Helical minibinder mutants against PhnH

The site on PhnH, a protein of the gammaproteobacterial phosphonate C-P lyase system, poses a problem of mixed chemistry. Hydrophobic side chains lie among acids, arginines and exposed backbone groups, so a binder has to cover nonpolar surface without stranding polar groups out of water. The starting design is a 66-residue minibinder that meets it with two helices.

Target: MEKGTVTQHRGASSAAWPGLADPAHDSQRLFRQILGAMSEPGTLTTLAVPAPPQAAPSDALGAALWGVILTLCDLETRVWIAADLDSPPLREALTFHTGARITDDPANADFALLTHESFDPQTPFALGSDTYPDRGTTLLVAVERLANAEPWILSGPGIETIRALDIGDSPGCRALMDRLAANRASFPRGLDMIFGCGARLAAVPRSTRADSREVN

Starting design: DEEEYFEIFLQILFKMFKKFIKKLLKDFDDDDDDDDDDEAKIEYVQEELEYFQKFMEDEYYYSDDQ

Here is the predicted structure of the unmutated complex.
């Protein structure tokens, strides 16, 4: 077996997760895109952000979710990181660029970073309260794909009639959509999610109803 | 129930806006040894407030008037 050190000298030099080139202007633009995505749940939005190192699937967070972090996290933000994303380079980049604190307690997190493979419906993220729903955790989840296609149909505020959303076929993607569908049982408490796939994102807040047209 | 869903929807949008503005103001405080930017900071914050206000008015206008 050869030493297939991969090729690359690029891998050795790609240690830093990049920040915003023009933080004030870039974060304003990105915030407006994120707000727009939240206001029209399930709509696909492409963010122009620097990609994290090795934007291949094996470095799963993706540029869109990194852009959300760079736009919204600060030194008072508590971030929970799922084990499949948790690494010294990510922790260093998060702290360096945003000052955010990493928490081991999912119920204390403002943002949770995870993938469809690490999502566990039993993890006790914060759901907020009737009086302060904004105290819940926002999940930033890397998924297999983003397309406006069945089997999941979204409806509710910000959606004129219905909007289809497909985030992937894995068991984790199914569990994520099942969790969104379950928000109505705890309403007004619930989980808000932002899905990322590369540079694209779609948001589904707890006010959105999700229904499956599959019988599974 | 639909009015409550819409109210929570707006609160979640407002949450994101508050988060952004709070971060923006902290970033300005960290760089406040540059004294030529006071008016630029004010204009920037005002621009985002006006953008968000218009954004929220548009959401109210095209939704139920309850």
């Amino acid at each position: 077996m050869e030493k297939g050190t991969v090729t690359q000298h690029r891998g050795a030099s790609s240690a830093a997760w990049p920040g915003l080139a023009d933080p004030a202007h870039d974060s304003q633009r990105l915030f407006r895109q994120i707000l727009g995505a939240m206001s029209e749940p399930g709509t696909l939005t492409t963010l122009a952000v620097p990609a994290p190192p090795q934007a291949a699937p094996s470095d799963a967070l993706g540029a869109a979710l990194w852009g959300v972090i760079l736009t919204l996290c600060d030194l008072e933000t508590r971030v929970w990181i799922a084990a499949d994303l948790d690494s010294p380079p990510l922790r260093e980049a998060l702290t360096f660029h945003t000052g955010a604190r990493i928490t081991d307690d999912p119920a204390n997190a403002d943002f949770a970073l995870l993938t469809h493979e690490s999502f566990d419906p039993q993890t006790p993220f914060a759901l907020g309260s009737d009086t302060y729903p904004d105290r819940g955790t926002t999940l930033l989840v890397a998924v297999e794909r983003l397309a406006n296609a069945e089997p999941w149909i979204l409806s509710g505020p910000g959606i004129e009639t219905i909007r289809a959303l497909d985030i992937g076929d894995s068991p984790g993607c199914r569990a994520l959509m099942d969790r969104l569908a379950a928000n109505r049982a705890s309403f007004p408490r619930g989980l808000d999610m932002i899905f990322g796939c590369g540079a694209r994102l779609a948001a589904v807040p707890r006010s959105t109803r999700a229904d499956s047209r599959e019988v599974n | 129930d639909e009015e409550e869903y819409f109210e929570i929807f707006l609160q979640i949008l407002f949450k994101m806006f508050k988060k952004f503005i709070k971060k923006l103001l902290k970033d300005f405080d960290d760089d406040d040894d540059d004294d030529d930017d006071d008016e630029a900071k004010i204009e920037y914050v005002q621009e985002e407030l006006e953008y968000f206000q218009k954004f929220m008015e548009d959401e109210y206008y095209y939704s139920d008037d309850q």

Every structure and outcome here is a computer prediction, and none comes from the bench. Each mutant is built on and compared with the reference, the best design up to that point. Mutations are always in the binder.

1. Following F9D, K23Y, Y44K and E59Q, the target is predicted to be bound far worse than by the reference. In helix 1, F9 lies against target S39, P41, P157 and G158, whereas aspartate only hydrogen-bonds to S207. Y23 leaves the target's T71–D74 stretch for S27, and in helix 2, K44 loses hold of target A24 and Q28. Q59 gains some contact, but the pose shifts, probably because several supports go at once.

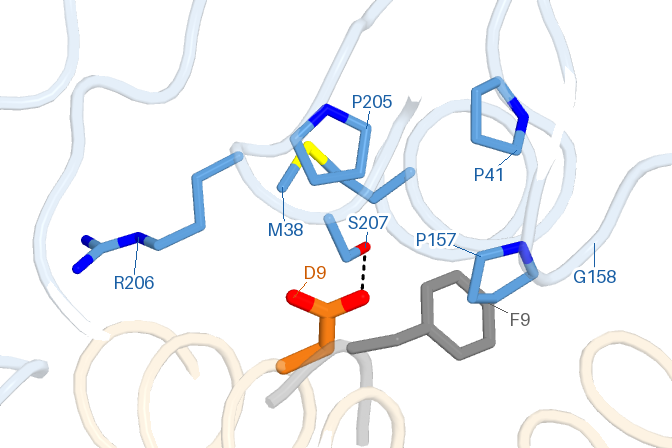
F9D near target P41, P157, G158 and S207, with the old side chain gray, the new one orange and target residues blue. Dashes in these pictures mark polar contacts in a single prediction; the discussion ignores those that don't recur across predictions.

2. Judged against the reference, I8P with E47A confers diminished binding in the prediction. I8 fits among target P133, F187, P188 and R206, and proline retains only F187. Position 47 hardly reaches the target in either form, so the likelier cause is proline, which covers less surface and disrupts helical hydrogen bonding.

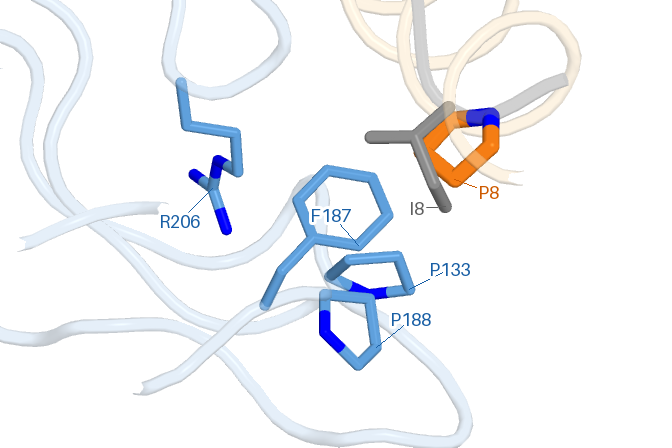
I8P beside target P133, F187, P188 and R206.

3. The I8K, F20Y, K23M, Y51D mutant should bind the target far less avidly than the reference. K8 brings a positive charge close to target R206, while M23 keeps only T71 of the lysine's partners. Y20 trades target T71 for Q28, and D51 replaces packing on target R32 with a salt bridge. Repulsion at 8 and lost contact at 23 are both plausible costs.

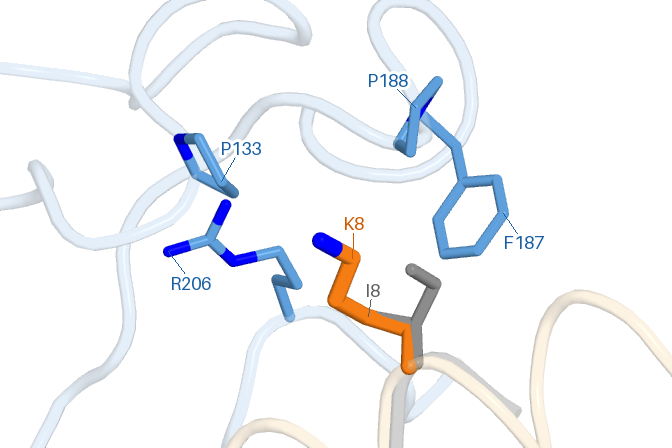
I8K with target P133, F187, P188 and R206.

4. For M16E, F17Y, K23E and F52M together, the predicted effect on binding is strongly unfavorable. E23 puts an acid near target D74, and the neighboring binder K19 loses its salt bridge to that residue. E16 sets a charge against nonpolar target M38, and M52 largely lets go of target L35, while Y17 stays on F31. Both new acids look poorly matched to their surroundings.

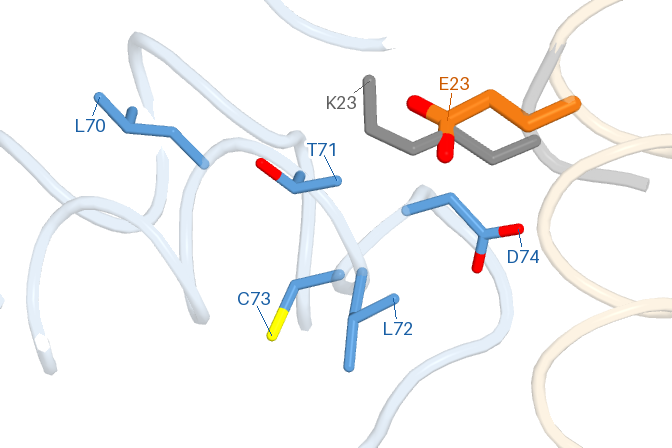
K23E and the target stretch from L70 to D74.

5. With F6A, K15M, F20Y and K23F, the target is expected to be bound worse than by the reference. A6 scarcely reaches target P157, and M15 cannot make the lysine's hydrogen bonds to the backbone of target D134 and G136. Y20 again exchanges T71 for Q28. F23 turns to target S27, as tyrosine did, suggesting that rings there do not suit the surface around D74.

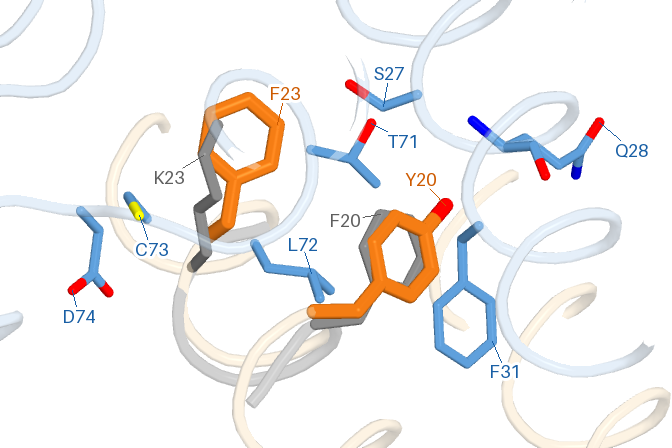
F20Y and K23F with target S27, Q28, F31 and T71 to D74.

6. Relative to the reference, E4Q, Y5H, K23E and E47N confer sharply diminished modelled binding. Q4 still rests on target F187, H5 loses target P157, and N47 remains marginal. E23 once more faces the like charge of target D74. Two large losses now share this mutation, which implicates it without isolating it.

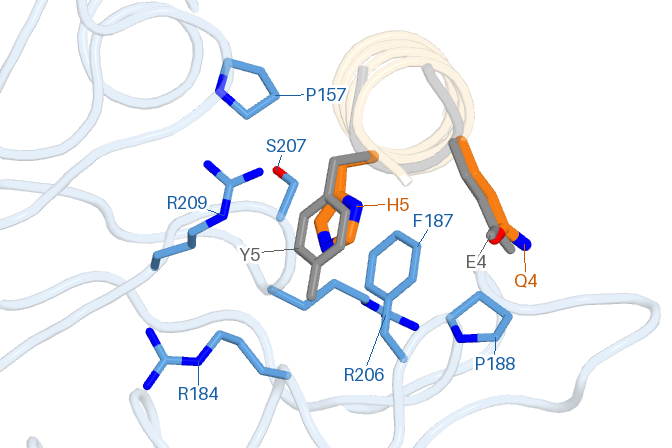
Y5H and E4Q near target P157, F187 and S207.

7. The Q11I, F20H mutant should bind about as well as the reference, which stays in place. I11 gains contact with target D134, while H20 keeps target F31 but gives up S27 and T71. Binder K19 moves from target L72, D74 and T77 to F111, so its salt bridge seems dispensable and is unlikely by itself to explain the earlier losses.

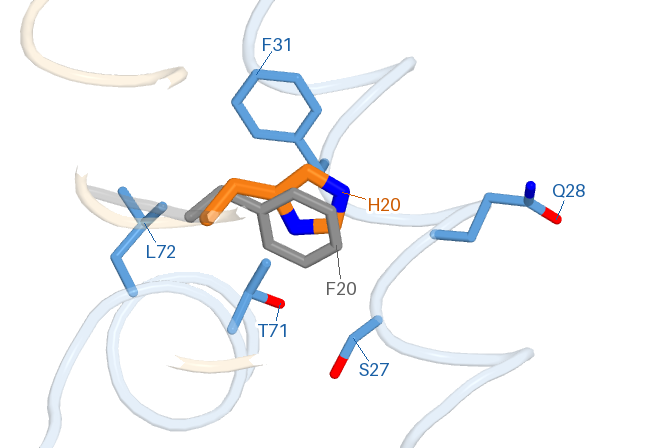
F20H beside target S27, F31 and T71.

8. The predicted effect of K15T with F20E is unfavorable. T15 hydrogen-bonds to target D134 but loses the backbone bond to G136. E20 bonds to target S27, yet places a carboxylate against F31, which probably suits a neutral ring better. The pose shifts, and binder F9 comes off target P41 and P157.

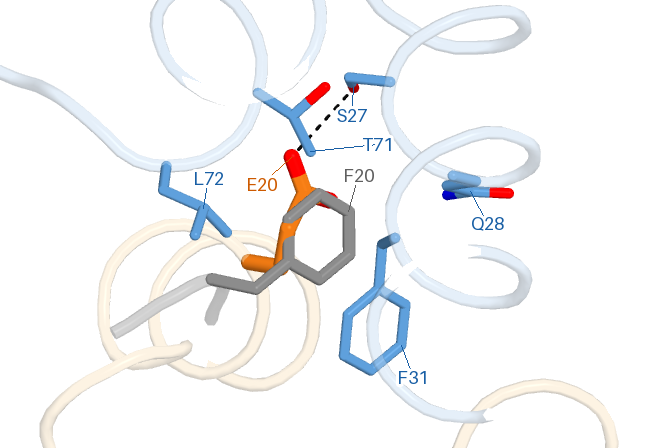
F20E with target S27, F31 and T71.

9. Following Y44I and Y51F, the target is predicted to be bound better, and this mutant becomes the reference. I44 gives up a hydrogen bond to the backbone of target A24 but packs against A24, H25 and Q28. F51 keeps target R32 and adds L35. Both mutations remove a hydroxyl from helix 2 and extend its packing, which may explain the gain, though their shares cannot be separated.

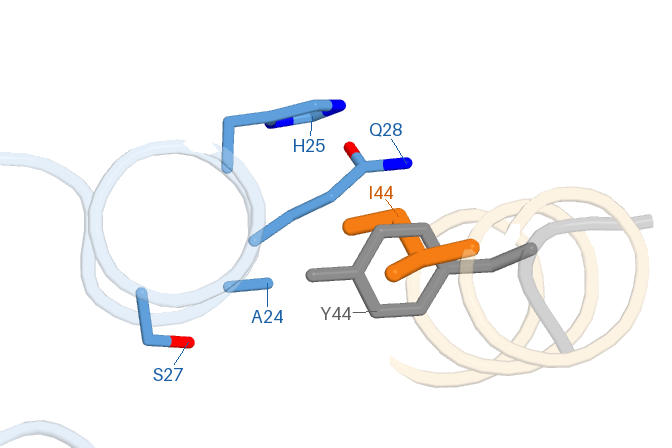
Y44I near target A24, H25 and Q28.

10. Judged against the new reference, F6R, F17L, L24E and I44V confer diminished binding in the prediction. Valine, one carbon shorter than isoleucine, has no lasting target contact at 44, and R6 largely loses target P157. L17 keeps target F31, and E24 gains a hydrogen bond to target S27. Lost packing at 44 and 6 is the simplest reading.

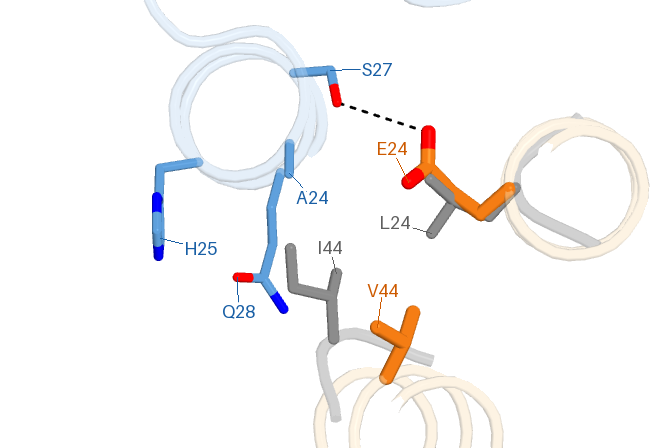
I44V and L24E with target A24, H25, S27 and Q28.

11. The Y5V, I12R, M16S, F55T mutant should bind less avidly than the reference. R12 forms a salt bridge with target D192 and a hydrogen bond to T138, but abandons M38, P205 and R206. S16 loses target I34, T55 retreats from target L35 and S39, and V5 keeps the tyrosine's partners. The new polar bonds apparently do not repay the lost packing.

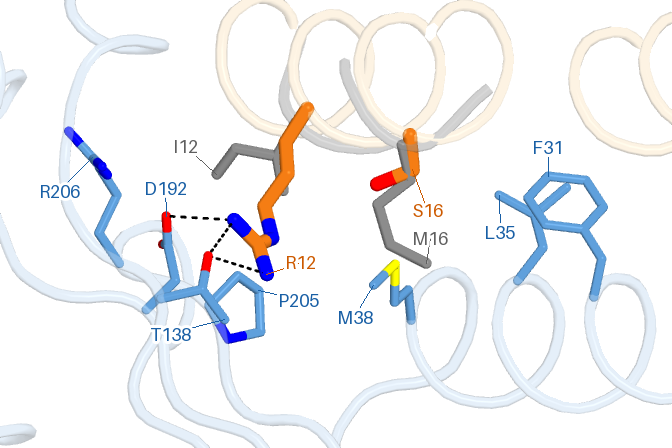
I12R and M16S among target M38, T138, D192, P205 and R206.

12. For F9L with E47K, the computed verdict on binding is unfavorable. L9 keeps target P157 and gains P205, but loses S39 and P41. K47 drops the hydrogen bond that E47 makes to target Q28 in this reference, and binder I44 slips off target A24 and H25. Either helix could be the source of the loss.

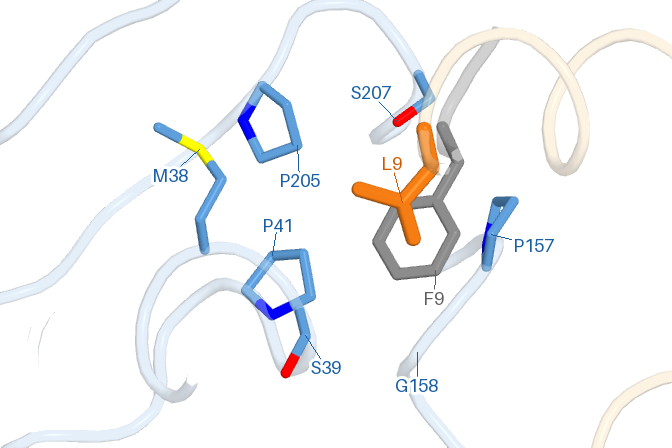
F9L with target S39, P41, P157 and P205.

13. After M16L, F17L, K23R and K26Q, the target is expected to be bound better, and all four mutations pass into the reference. L16 exchanges target I34 for L35 while keeping M38, and L17 stays on F31. R23 remains against target T71, C73 and D74, with backbone hydrogen bonds to C73 and H97 instead of L70, T71 and C73. Q26 trades a salt bridge with target E76 for backbone bonds to L75 and T98. Reaching this additional backbone may help, but no mutation is tested alone.

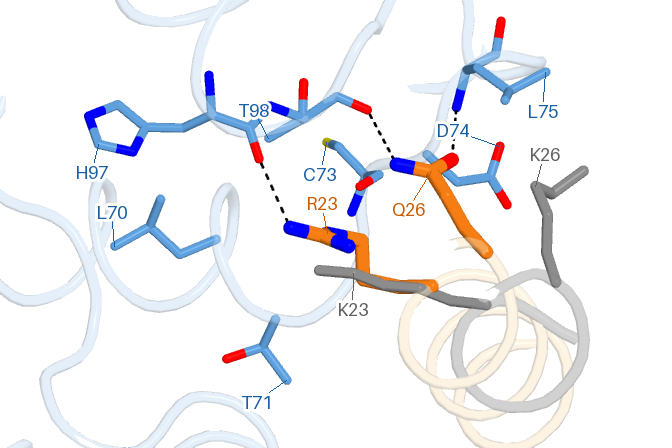
K23R and K26Q near target C73, D74, L75, H97 and T98.

14. Compared with the reference, I12Y, K15R, E48L and F51D confer greatly diminished predicted binding. Y12 adds a hydrogen bond to target T138, and R15 gains a salt bridge with target D134 but loses G136. L48 forfeits both the hydrogen bond to target Q28 and the salt bridge with R32. D51 pairs with R32 but leaves L35. The new salt bridges do not rescue this mutant, and the loss of E48 is one likely cost.

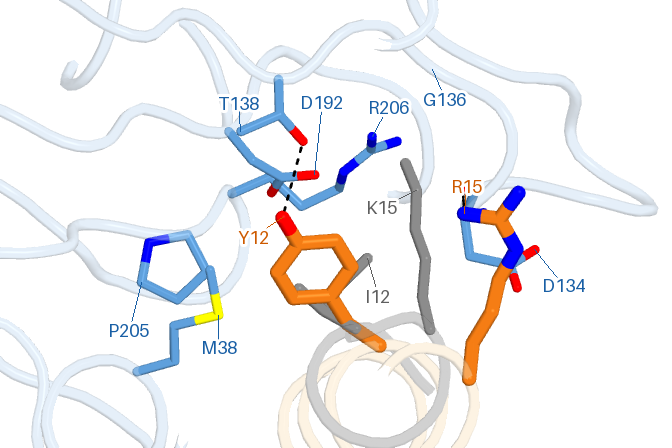
I12Y and K15R with target D134, G136, T138 and D192.

15. The E4Q, F9V, E47A, F55L mutant should bind much as the reference does, and is not kept. Q4 stays on target F187, but V9 retains only P157, A47 loses the bond to Q28, and L55 leaves S39. New contacts from binder Y5 to target R184 may compensate. The contacts do not explain why the valine mutant fares better than the earlier leucine one, but a ring at 9 is evidently not essential.

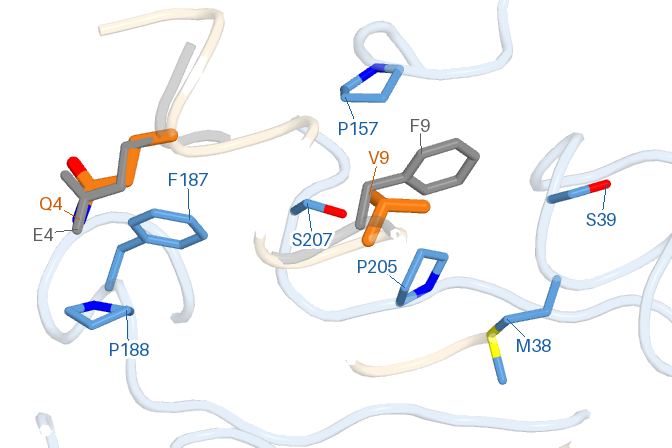
F9V and E4Q near target S39, P157, F187 and P205.

16. The predicted effect of L24Q with F51E is neutral, leaving the reference unchanged. Q24 adds hydrogen bonds to target S27 and the A24 backbone, while E51 loses the ring's packing on target R32 and L35. Gain and loss may cancel, or both may be small. An acid at 51 is therefore tolerable in at least one setting.

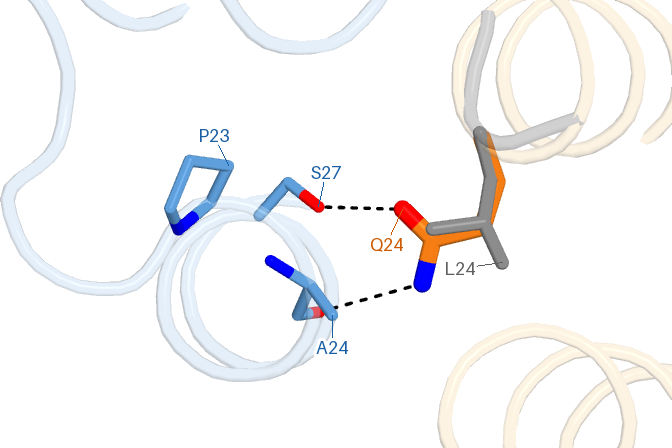
L24Q beside target A24 and S27.

17. Following D1S and I8M, the target is predicted to be bound about as well as by the reference, which is retained. Position 1, in a loop, has no stable target contact either way. M8 touches the same target residues as isoleucine, P133, F187, P188 and R206, consistent with a site that accepts uncharged, helix-compatible side chains of this size.

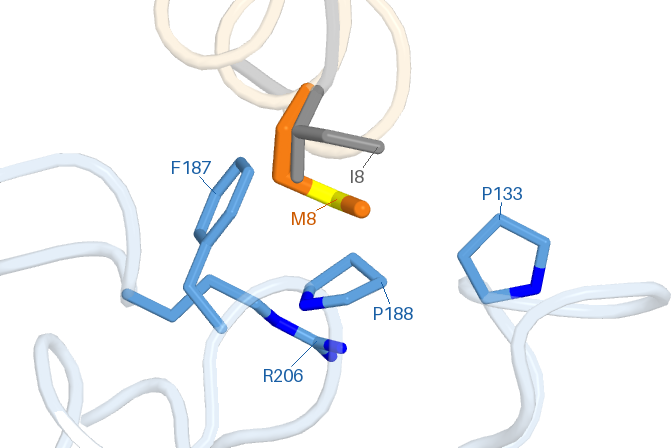
I8M among target P133, F187, P188 and R206.

The best design overall is mutant 13, which carries M16L, F17L, K23R, K26Q, Y44I and Y51F. It is predicted to bind better than the starting design, and its interface is modelled with confidence.

Final design: DEEEYFEIFLQILFKLLKKFIKRLLQDFDDDDDDDDDDEAKIEIVQEELEFFQKFMEDEYYYSDDQ

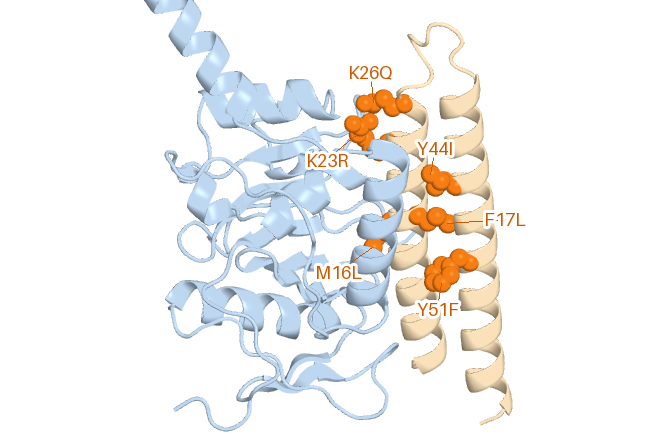
The final complex, with the target pale blue, the binder pale orange and side chains that differ from the start as orange spheres.

The predictions favor a largely nonpolar face on helix 1, with polar groups placed to meet the target's backbone and acids. Most mutations come in groups, so individual preferences are inferences. Binder position 8 suits isoleucine or methionine against target F187 and P188. Position 9 suits phenylalanine near target P157, although one valine mutant holds level. Isoleucine at 12, leucines at 13, 16 and 17, and a neutral ring at 20 complete this face, with 13 to 20 covering target F31, L35 and M38. Lysine at 15 reaches the backbone of target D134 and G136, while a long basic side chain at 23 and glutamine at 26 suit the region around target D74 and T98.

On helix 2, the predictions favor isoleucine at 44 against target A24, H25 and Q28, and glutamate at 48 for Q28 and R32. Phenylalanines at 51, 52 and 55 follow target R32, L35 and S39, with some latitude at 51 and 55. Best avoided are proline or lysine at 8, acids at 9, 16 and 20, acidic or hydrophobic replacements at 23, and valine or lysine at 44. An added salt bridge is no assurance of better predicted binding, particularly when it comes at the expense of packing.